Student: The target is a response regulator transcription factor from Telluribacter, or possibly one domain of it: MSVILVYEDDLHLQELLIQVVRKEFTVCIGKNPQQMQEEVNEVGPALILLDNMMEADVAREVLADYRAETPSPIPVVLFTAHANGASIAEYIGADDYIAKPFQLLELRRKLRELAKKGQ

The starting binder is a nanobody, numbered sequentially along its chain: EVQLQESGGGLVQAGGSLRLSCAASGRSIRDLVMGWFRQAPGKEREFVAEIVAEVDFTYYADSVKGRFTISRDNAKNTVYLQMNSLKPEDTAVYYCAAKELFAAPYTYWGQGTQVTVSS

Here is the predicted structure of the unmutated complex.
Amino acid sequence: MSVILVYEDDLHLQELLIQVVRKEFTVCIGKNPQQMQEEVNEVGPALILLDNMMEADVAREVLADYRAETPSPIPVVLFTAHANGASIAEYIGADDYIAKPFQLLELRRKLRELAKKGQ
Amino acid sequence: EVQLQESGGGLVQAGGSLRLSCAASGRSIRDLVMGWFRQAPGKEREFVAEIVAEVDFTYYADSVKGRFTISRDNAKNTVYLQMNSLKPEDTAVYYCAAKELFAAPYTYWGQGTQVTVSS
């Protein structure tokens, strides 16, 4: 089963995501996004899902550092309810975004597509 | 665009049981977080229970764990709250609510149904 590395600090939302995708993905909860390269090396994920847990300027620096240190980076996807999700994803340098509202079938399809690209 | 209609409230003696229903229309409950809240006179509205209907993920307030059960029927687009071992402290208006997955606030609300538990 492919692994998704998830950065989310709300424990309730962590549990929800684990249950929503458990049939297709193993979820690993990231501890520190500023150590993203180390955690990617330990976990071996197909996809990184970044919930909106830090300021956009901080996220931009984190992703820039990650990509500078990683010759073949894993896709990073912004998971957001913001109306400006596409613009925020572009600003921080995320590879894609998943916006609400969505159907669960479409969420799972998108995750499958993105995880495949990370291979 | 989601409409929610509660039913099943009434008067019941302490120790008794009641089952509330919430019929949803406009969208499938499969793509929503569905919840129950309650508000006693003079008190703030408080969370009771929630379900992600597609995956049977449930979460309960500590005050109702073991006594209340949230469930759903996706074909009828309906959620239920089975309330057992009722106490006078459970007396409140009970509201069905819904929100987008991974959203913080509940945004869709029913009109409420009164539950009165007599001693």

How does it sit on the target?

Tutor: The model cannot place it with any certainty, so there is no interface to describe yet. All the structures and outcomes we discuss are computed, with no experiment behind them. Each trial is compared with the parent sequence, meaning the best design so far.

Student: What happens with D31W in CDR1 and F57N in CDR2?

Tutor: The pair is predicted to bind worse. One substitution trades an acid for a large aromatic ring, the other a ring for a small amide. Neither design has a reliable pose, so contacts cannot explain the difference, and both substitutions are dropped.

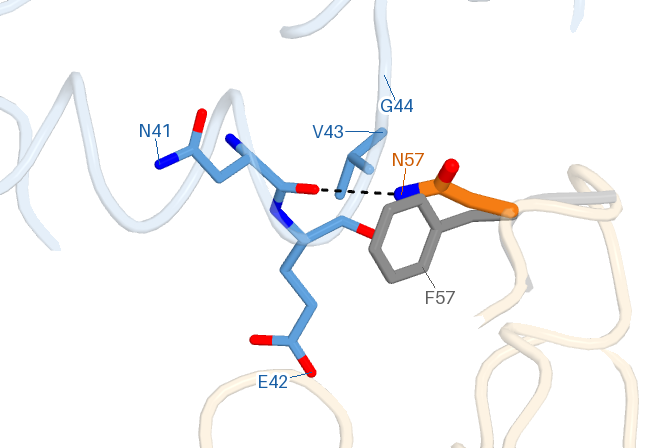
F57N near target N41, E42, V43 and G44, with the old binder laid onto the new pose, the old side chain gray, the new one orange and target residues blue. In every panel, a dashed line is a polar contact in that particular model; the text goes by what most predictions agree on, which may be fewer bonds.

Student: How about D31Q in CDR1, with E54D and Y59F in CDR2?

Tutor: Predicted affinity falls. The trio removes a charge, shortens an acid and takes away a hydroxyl, but the nanobody's position remains uncertain and I cannot single out a cause. The starting design stays as the parent sequence.

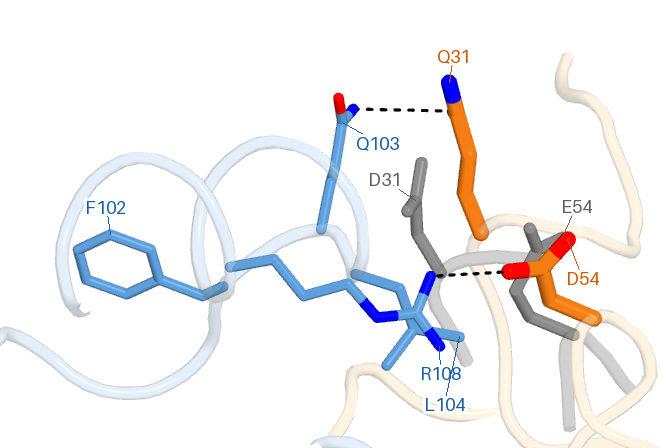
E54D and D31Q, drawn with target F102, Q103, L104 and R108.

Student: And V33I alone, in CDR1?

Tutor: The nanobody is more likely to bind, by the model, and I33 is carried forward. It now has a defined pose, although I33 makes no consistent contact with the target. The extra carbon may help indirectly, perhaps by supporting the neighboring loops, which do the touching: CDR2 lies against a target helix, and CDR3 against the loop from target K100 to Q103.

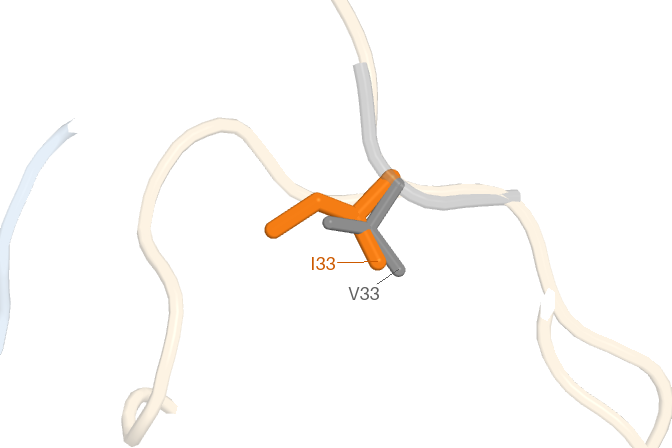
V33I, with the old binder laid onto the new pose and no target residue close enough to be drawn.

Student: What do V55A and F57V do in CDR2?

Tutor: The modelled interface deteriorates sharply. In the parent sequence, binder V55 only grazes target V20 and R108, while binder F57 lies across H12, E15, L16 and Q19 of the helix. With both side chains smaller, the pose becomes uncertain. I suspect valine cannot cover what the ring does, but the two effects are not separated, and neither substitution is kept.

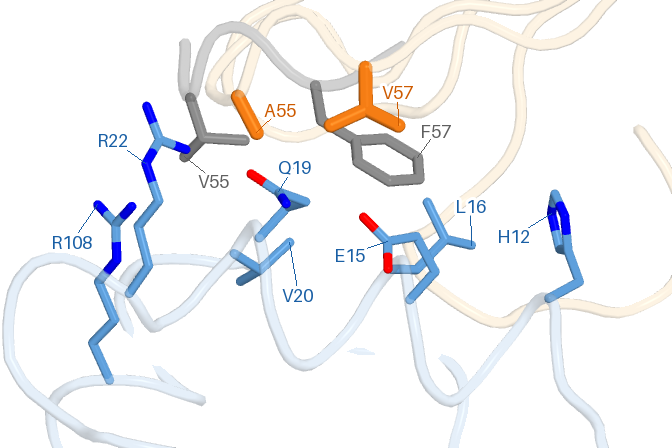
F57V and V55A, with target H12, E15, L16, Q19, V20, R22 and R108.

Student: What about V52R, also in CDR2?

Tutor: It is computed to be highly unfavorable. Binder V52 rests against target L104, a nonpolar contact, and with arginine there the model can no longer place the nanobody reliably. A long, charged side chain is probably hard to accommodate beside that leucine. Valine stays.

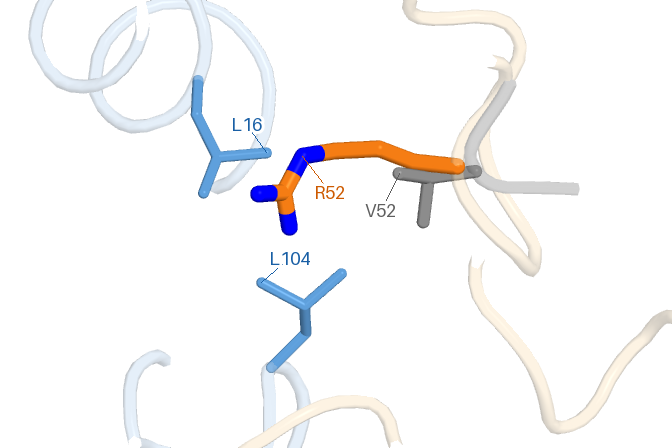
V52R near target L16 and L104, with the variant laid onto the earlier design's pose.

Student: How does L101M in CDR3 fare?

Tutor: Predicted affinity falls steeply, so leucine is retained. Binder L101 fits against target P101, F102 and Q103, whereas the methionine variant has no settled pose. Both residues are hydrophobic and similar in size, which suggests that this spot depends on leucine's branched shape and is poorly served by a more flexible, unbranched chain.

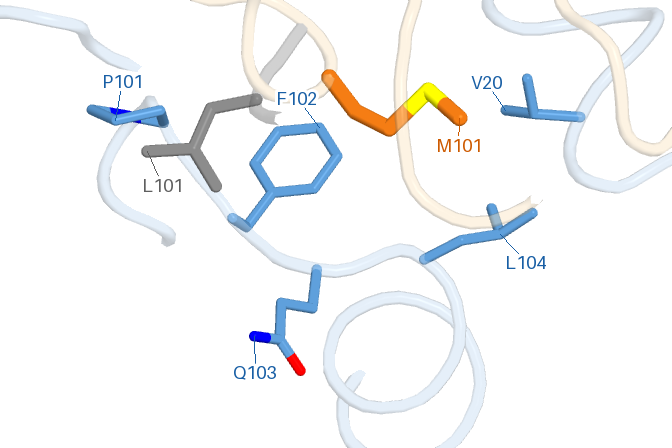
L101M, with target V20, P101, F102, Q103 and L104.

Student: What comes of F102P with A103G, both in CDR3?

Tutor: The modelled interface improves greatly, and both substitutions enter the parent sequence. Binder F102 was in contact with target H12, L13, L16 and F102, and formed a backbone-to-backbone hydrogen bond with target F102. Proline keeps that bond and the contacts with L16 and F102, gives up H12 and L13, and reaches target L104. Binder A103 brushed target K100, P101 and F102, while glycine brushes only P101.

Student: Why would smaller side chains help?

Tutor: The rest of the interface shifts too. Binder F47, in the framework, and E50, in CDR2, now meet target H12, and binder E54 gains packing against target L104 as V52 loses it. Removing the ring may make room around H12, while proline's rigidity and glycine's freedom may suit the loop's shape. The credit belongs to the pair, since neither is tried alone.

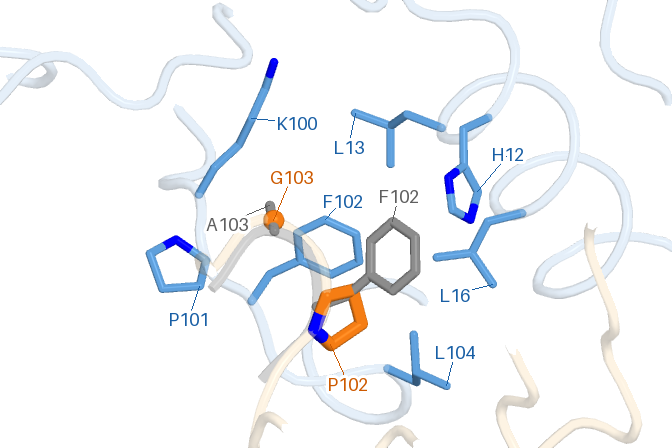
F102P and A103G, with target H12, L13, L16, K100, P101, F102 and L104.

Student: Suppose we take V55P and F57L in CDR2, with A104S in CDR3?

Tutor: That design is far less likely to bind, by the model, and is set aside. In the parent sequence, binder V55 contacts target Q19, V20 and L104, with a hydrogen bond from its backbone to Q19. Binder F57 still covers the helix, and binder A104 sits against target P101. The variant has no dependable pose. Proline could distort the backbone, leucine lacks the flat ring, and serine adds polarity to a nonpolar contact, so any of them could be responsible.

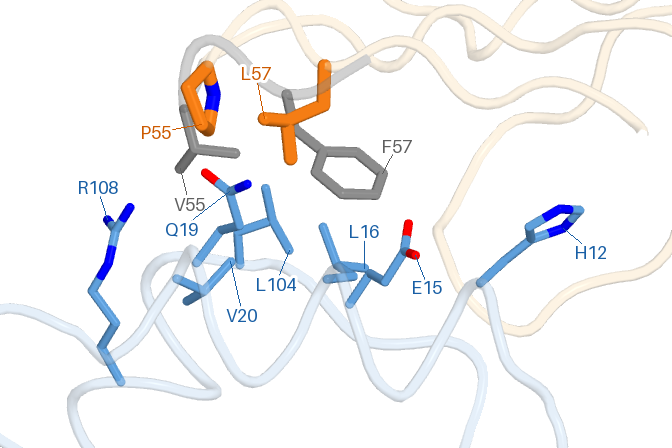
V55P and F57L, with target H12, E15, L16, Q19, V20, L104 and R108.

Student: And Y59K in CDR2 together with G103N in CDR3?

Tutor: They are predicted to bind much worse, and the parent sequence stands. Binder Y59 lies against target L11, H12 and E15, and binder G103 is just within reach of target P101. After the substitutions, the nanobody's placement is unclear. Lysine might seem a partner for E15, but it gives up the ring's broad surface. Asparagine could also crowd the CDR3 turn, and this trial cannot tell those explanations apart.

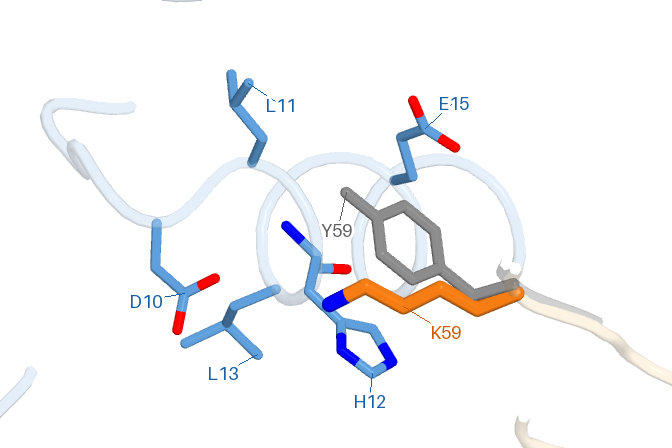
Y59K near target D10, L11, H12, L13 and E15, with the variant laid onto the earlier design's pose.

Student: What is the effect of D56S in CDR2?

Tutor: Predicted affinity falls, so aspartate remains. Either residue makes only a glancing contact with target Q19, which leaves the loss unexplained by contacts. Aspartate's charge or its influence on the loop may matter, but that is conjecture.

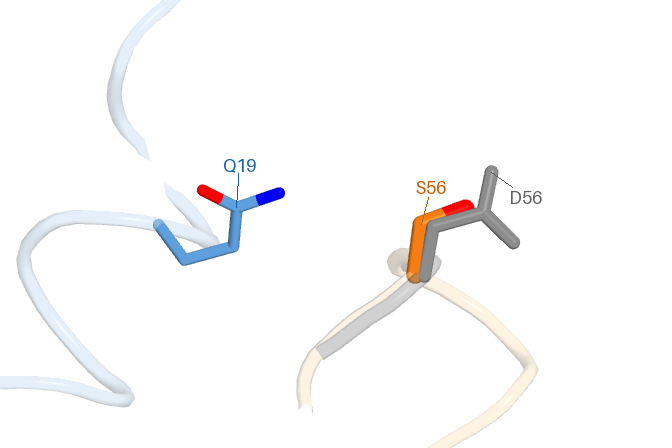
D56S beside target Q19.

Student: How does V52F in CDR2 turn out?

Tutor: Predicted affinity is essentially unchanged, and the parent sequence keeps valine. Binder V52 only skims target L16 and L104, while phenylalanine presses against both. However, binder V55 loses its packing with target L104, and binder P102 loses its packing with both leucines. The ring seems to take over surface that its neighbors already covered, for no net gain.

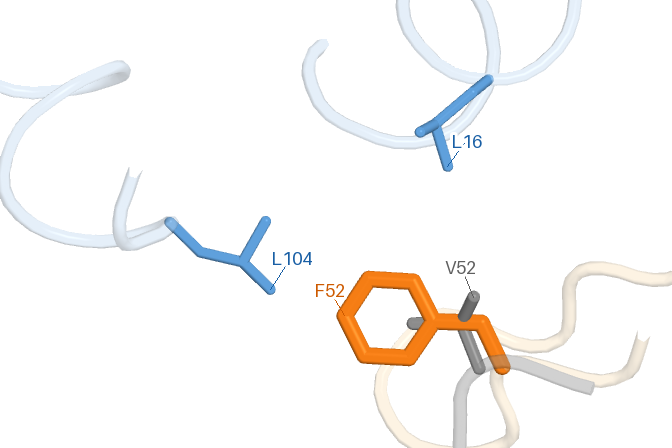
V52F, with target L16 and L104.

Student: What about E50D and Y59D in CDR2, plus P102I in CDR3?

Tutor: The combination is computed to be strongly unfavorable and is discarded. Binder E50 touches target H12 and forms a hydrogen bond with it, Y59 covers target L11, H12 and E15, and P102 holds the backbone bond to target F102. The variant cannot be positioned with confidence. The shorter acid at 50 may not reach H12, an acid at 59 may repel E15, and isoleucine may reshape CDR3, though none of these effects is isolated.

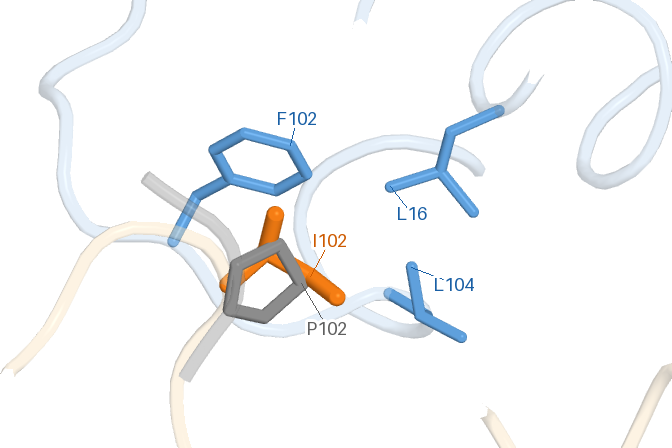
P102I, with target L16, F102 and L104.

Student: And P102K by itself?

Tutor: The modelled interface deteriorates severely. Binder P102 nestles among target L16, F102 and L104, and with lysine the defined pose is lost. A flexible, charged side chain probably suits this hydrophobic patch poorly, and the loop also loses proline's constraint. Proline stays.

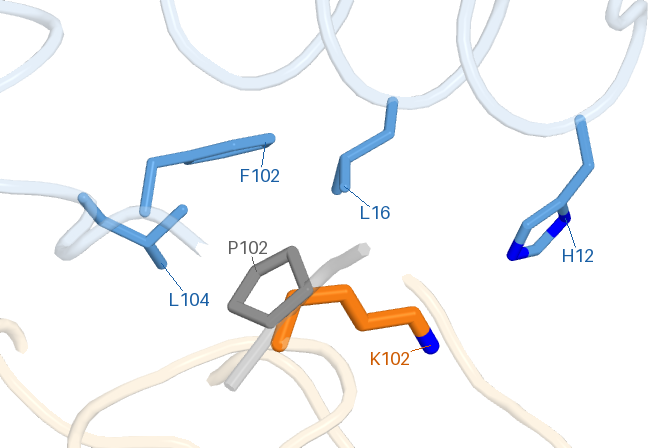
P102K, with target H12, L16, F102 and L104.

Student: What happens with E54Y and F57A in CDR2 and L101T in CDR3?

Tutor: Predicted affinity falls a long way, and none of them is kept. Binder E54 leans against target L104, F57 spans the helix, and L101 meets target P101, F102 and Q103. The variant has no trustworthy pose. Alanine and threonine strip nonpolar surface from both sides of the interface, which could be enough, so we learn little about tyrosine at 54.

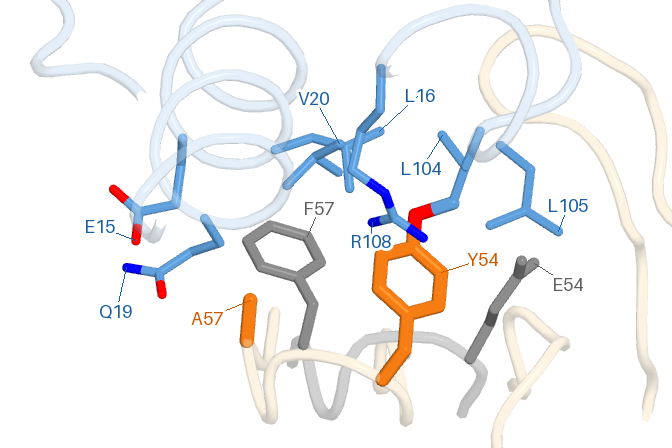
F57A and E54Y, with target E15, L16, Q19, V20, L104, L105 and R108.

Student: How about R30D in CDR1, with V52F and V55I in CDR2?

Tutor: This design is predicted to bind better and becomes the parent sequence. Binder F52 again presses against target L16 and L104, and binder P102 again gives up its packing with them. Binder I55 keeps valine's backbone hydrogen bond to target Q19 and its contacts with Q19 and V20, but not L104. Neither arginine nor aspartate at binder position 30 has a lasting contact with the target.

Student: So which substitution helps?

Tutor: V52F alone was neutral, so the gain presumably involves R30D or V55I, possibly in concert with the ring. Isoleucine offers more nonpolar surface, and the charge reversal could act indirectly, but the contacts do not settle it.

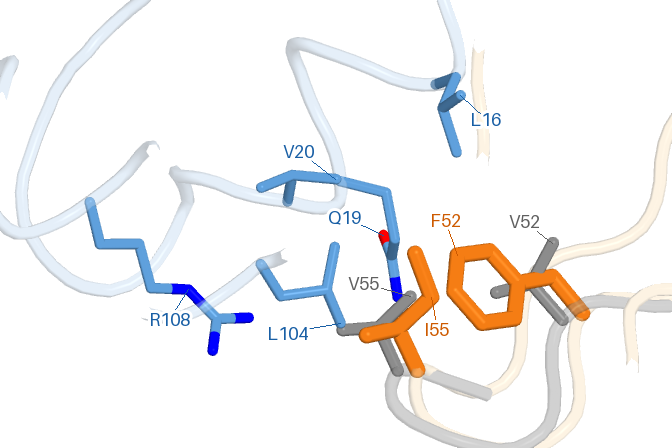
V55I and V52F, with target L16, Q19, V20, L104 and R108.

Student: What does F52P do in CDR2?

Tutor: It makes the nanobody much less likely to bind, by the model. The ring's contact with target L16 and L104 gives way to an uncertain pose, and phenylalanine is retained. Smaller size alone is an unlikely cause, since valine works here. Proline more plausibly disturbs the CDR2 backbone.

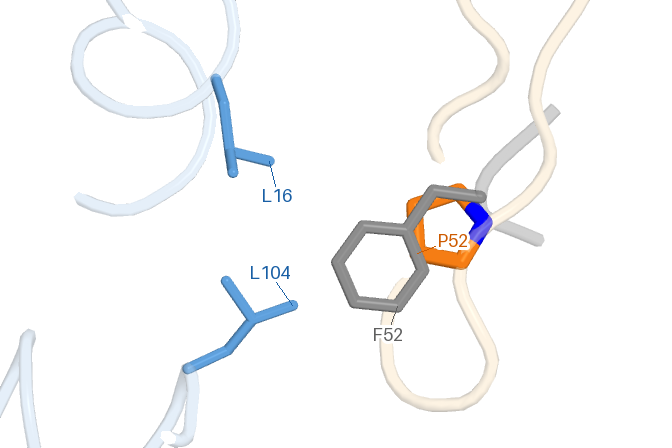
F52P, with target L16 and L104.

Student: And Y59F on its own, in CDR2?

Tutor: The modelled interface is about as good as before, and the parent sequence keeps tyrosine. Both rings lie against target L11, H12 and E15, which suggests that the ring provides the contact and the hydroxyl adds little.

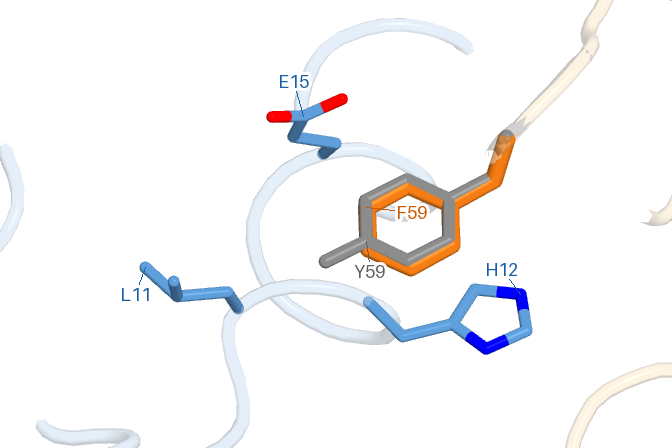
Y59F, with target L11, H12 and E15.

Student: Which design is best overall?

Tutor: The one carrying R30D, V33I, V52F, V55I, F102P and A103G, which has a confidently modelled interface and is predicted to bind far better than the start: EVQLQESGGGLVQAGGSLRLSCAASGRSIDDLIMGWFRQAPGKEREFVAEIFAEIDFTYYADSVKGRFTISRDNAKNTVYLQMNSLKPEDTAVYYCAAKELPGAPYTYWGQGTQVTVSS

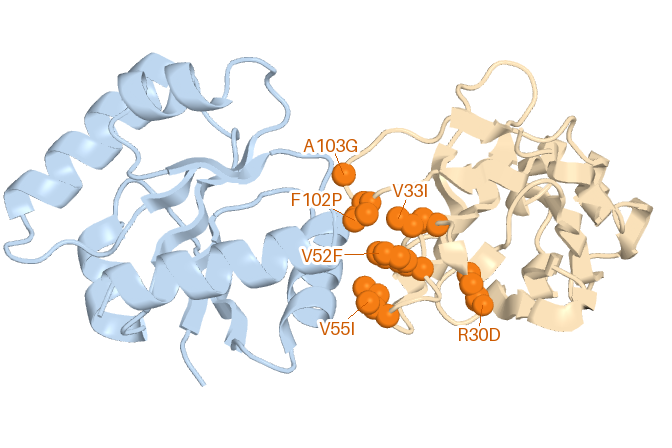
The whole final complex, with the target pale blue, the binder pale orange and the side chains that differ from the start as orange spheres.

Student: What does this target want from a binder?

Tutor: The predictions favor covering its helix from L11 to V20, the nearby L104, and the loop from P101 to Q103. Along the helix, they favor aromatic rings at binder positions 57 and 59, where either tyrosine or phenylalanine serves at 59. Binder F47 and a hydrogen-bonding E50 meet target H12. Position 55 suits a branched hydrophobic residue, with its backbone bonded to target Q19. Position 52 accepts valine or phenylalanine facing target L16 and L104, with binder E54 also against L104.

At the target loop, the predictions favor leucine at binder 101 and the proline-glycine pair at 102 and 103, with a backbone bond to target F102 and binder A104 against target P101. Binder I33 and D56 are preferred despite little or no direct contact.

The substitutions to avoid, by the model, are long, positively charged side chains at 52 or 102, proline at 52, methionine at 101 and serine at 56. Replacing the ring at 57 or 59 with a non-aromatic residue also looks risky, although that evidence comes only from combined substitutions.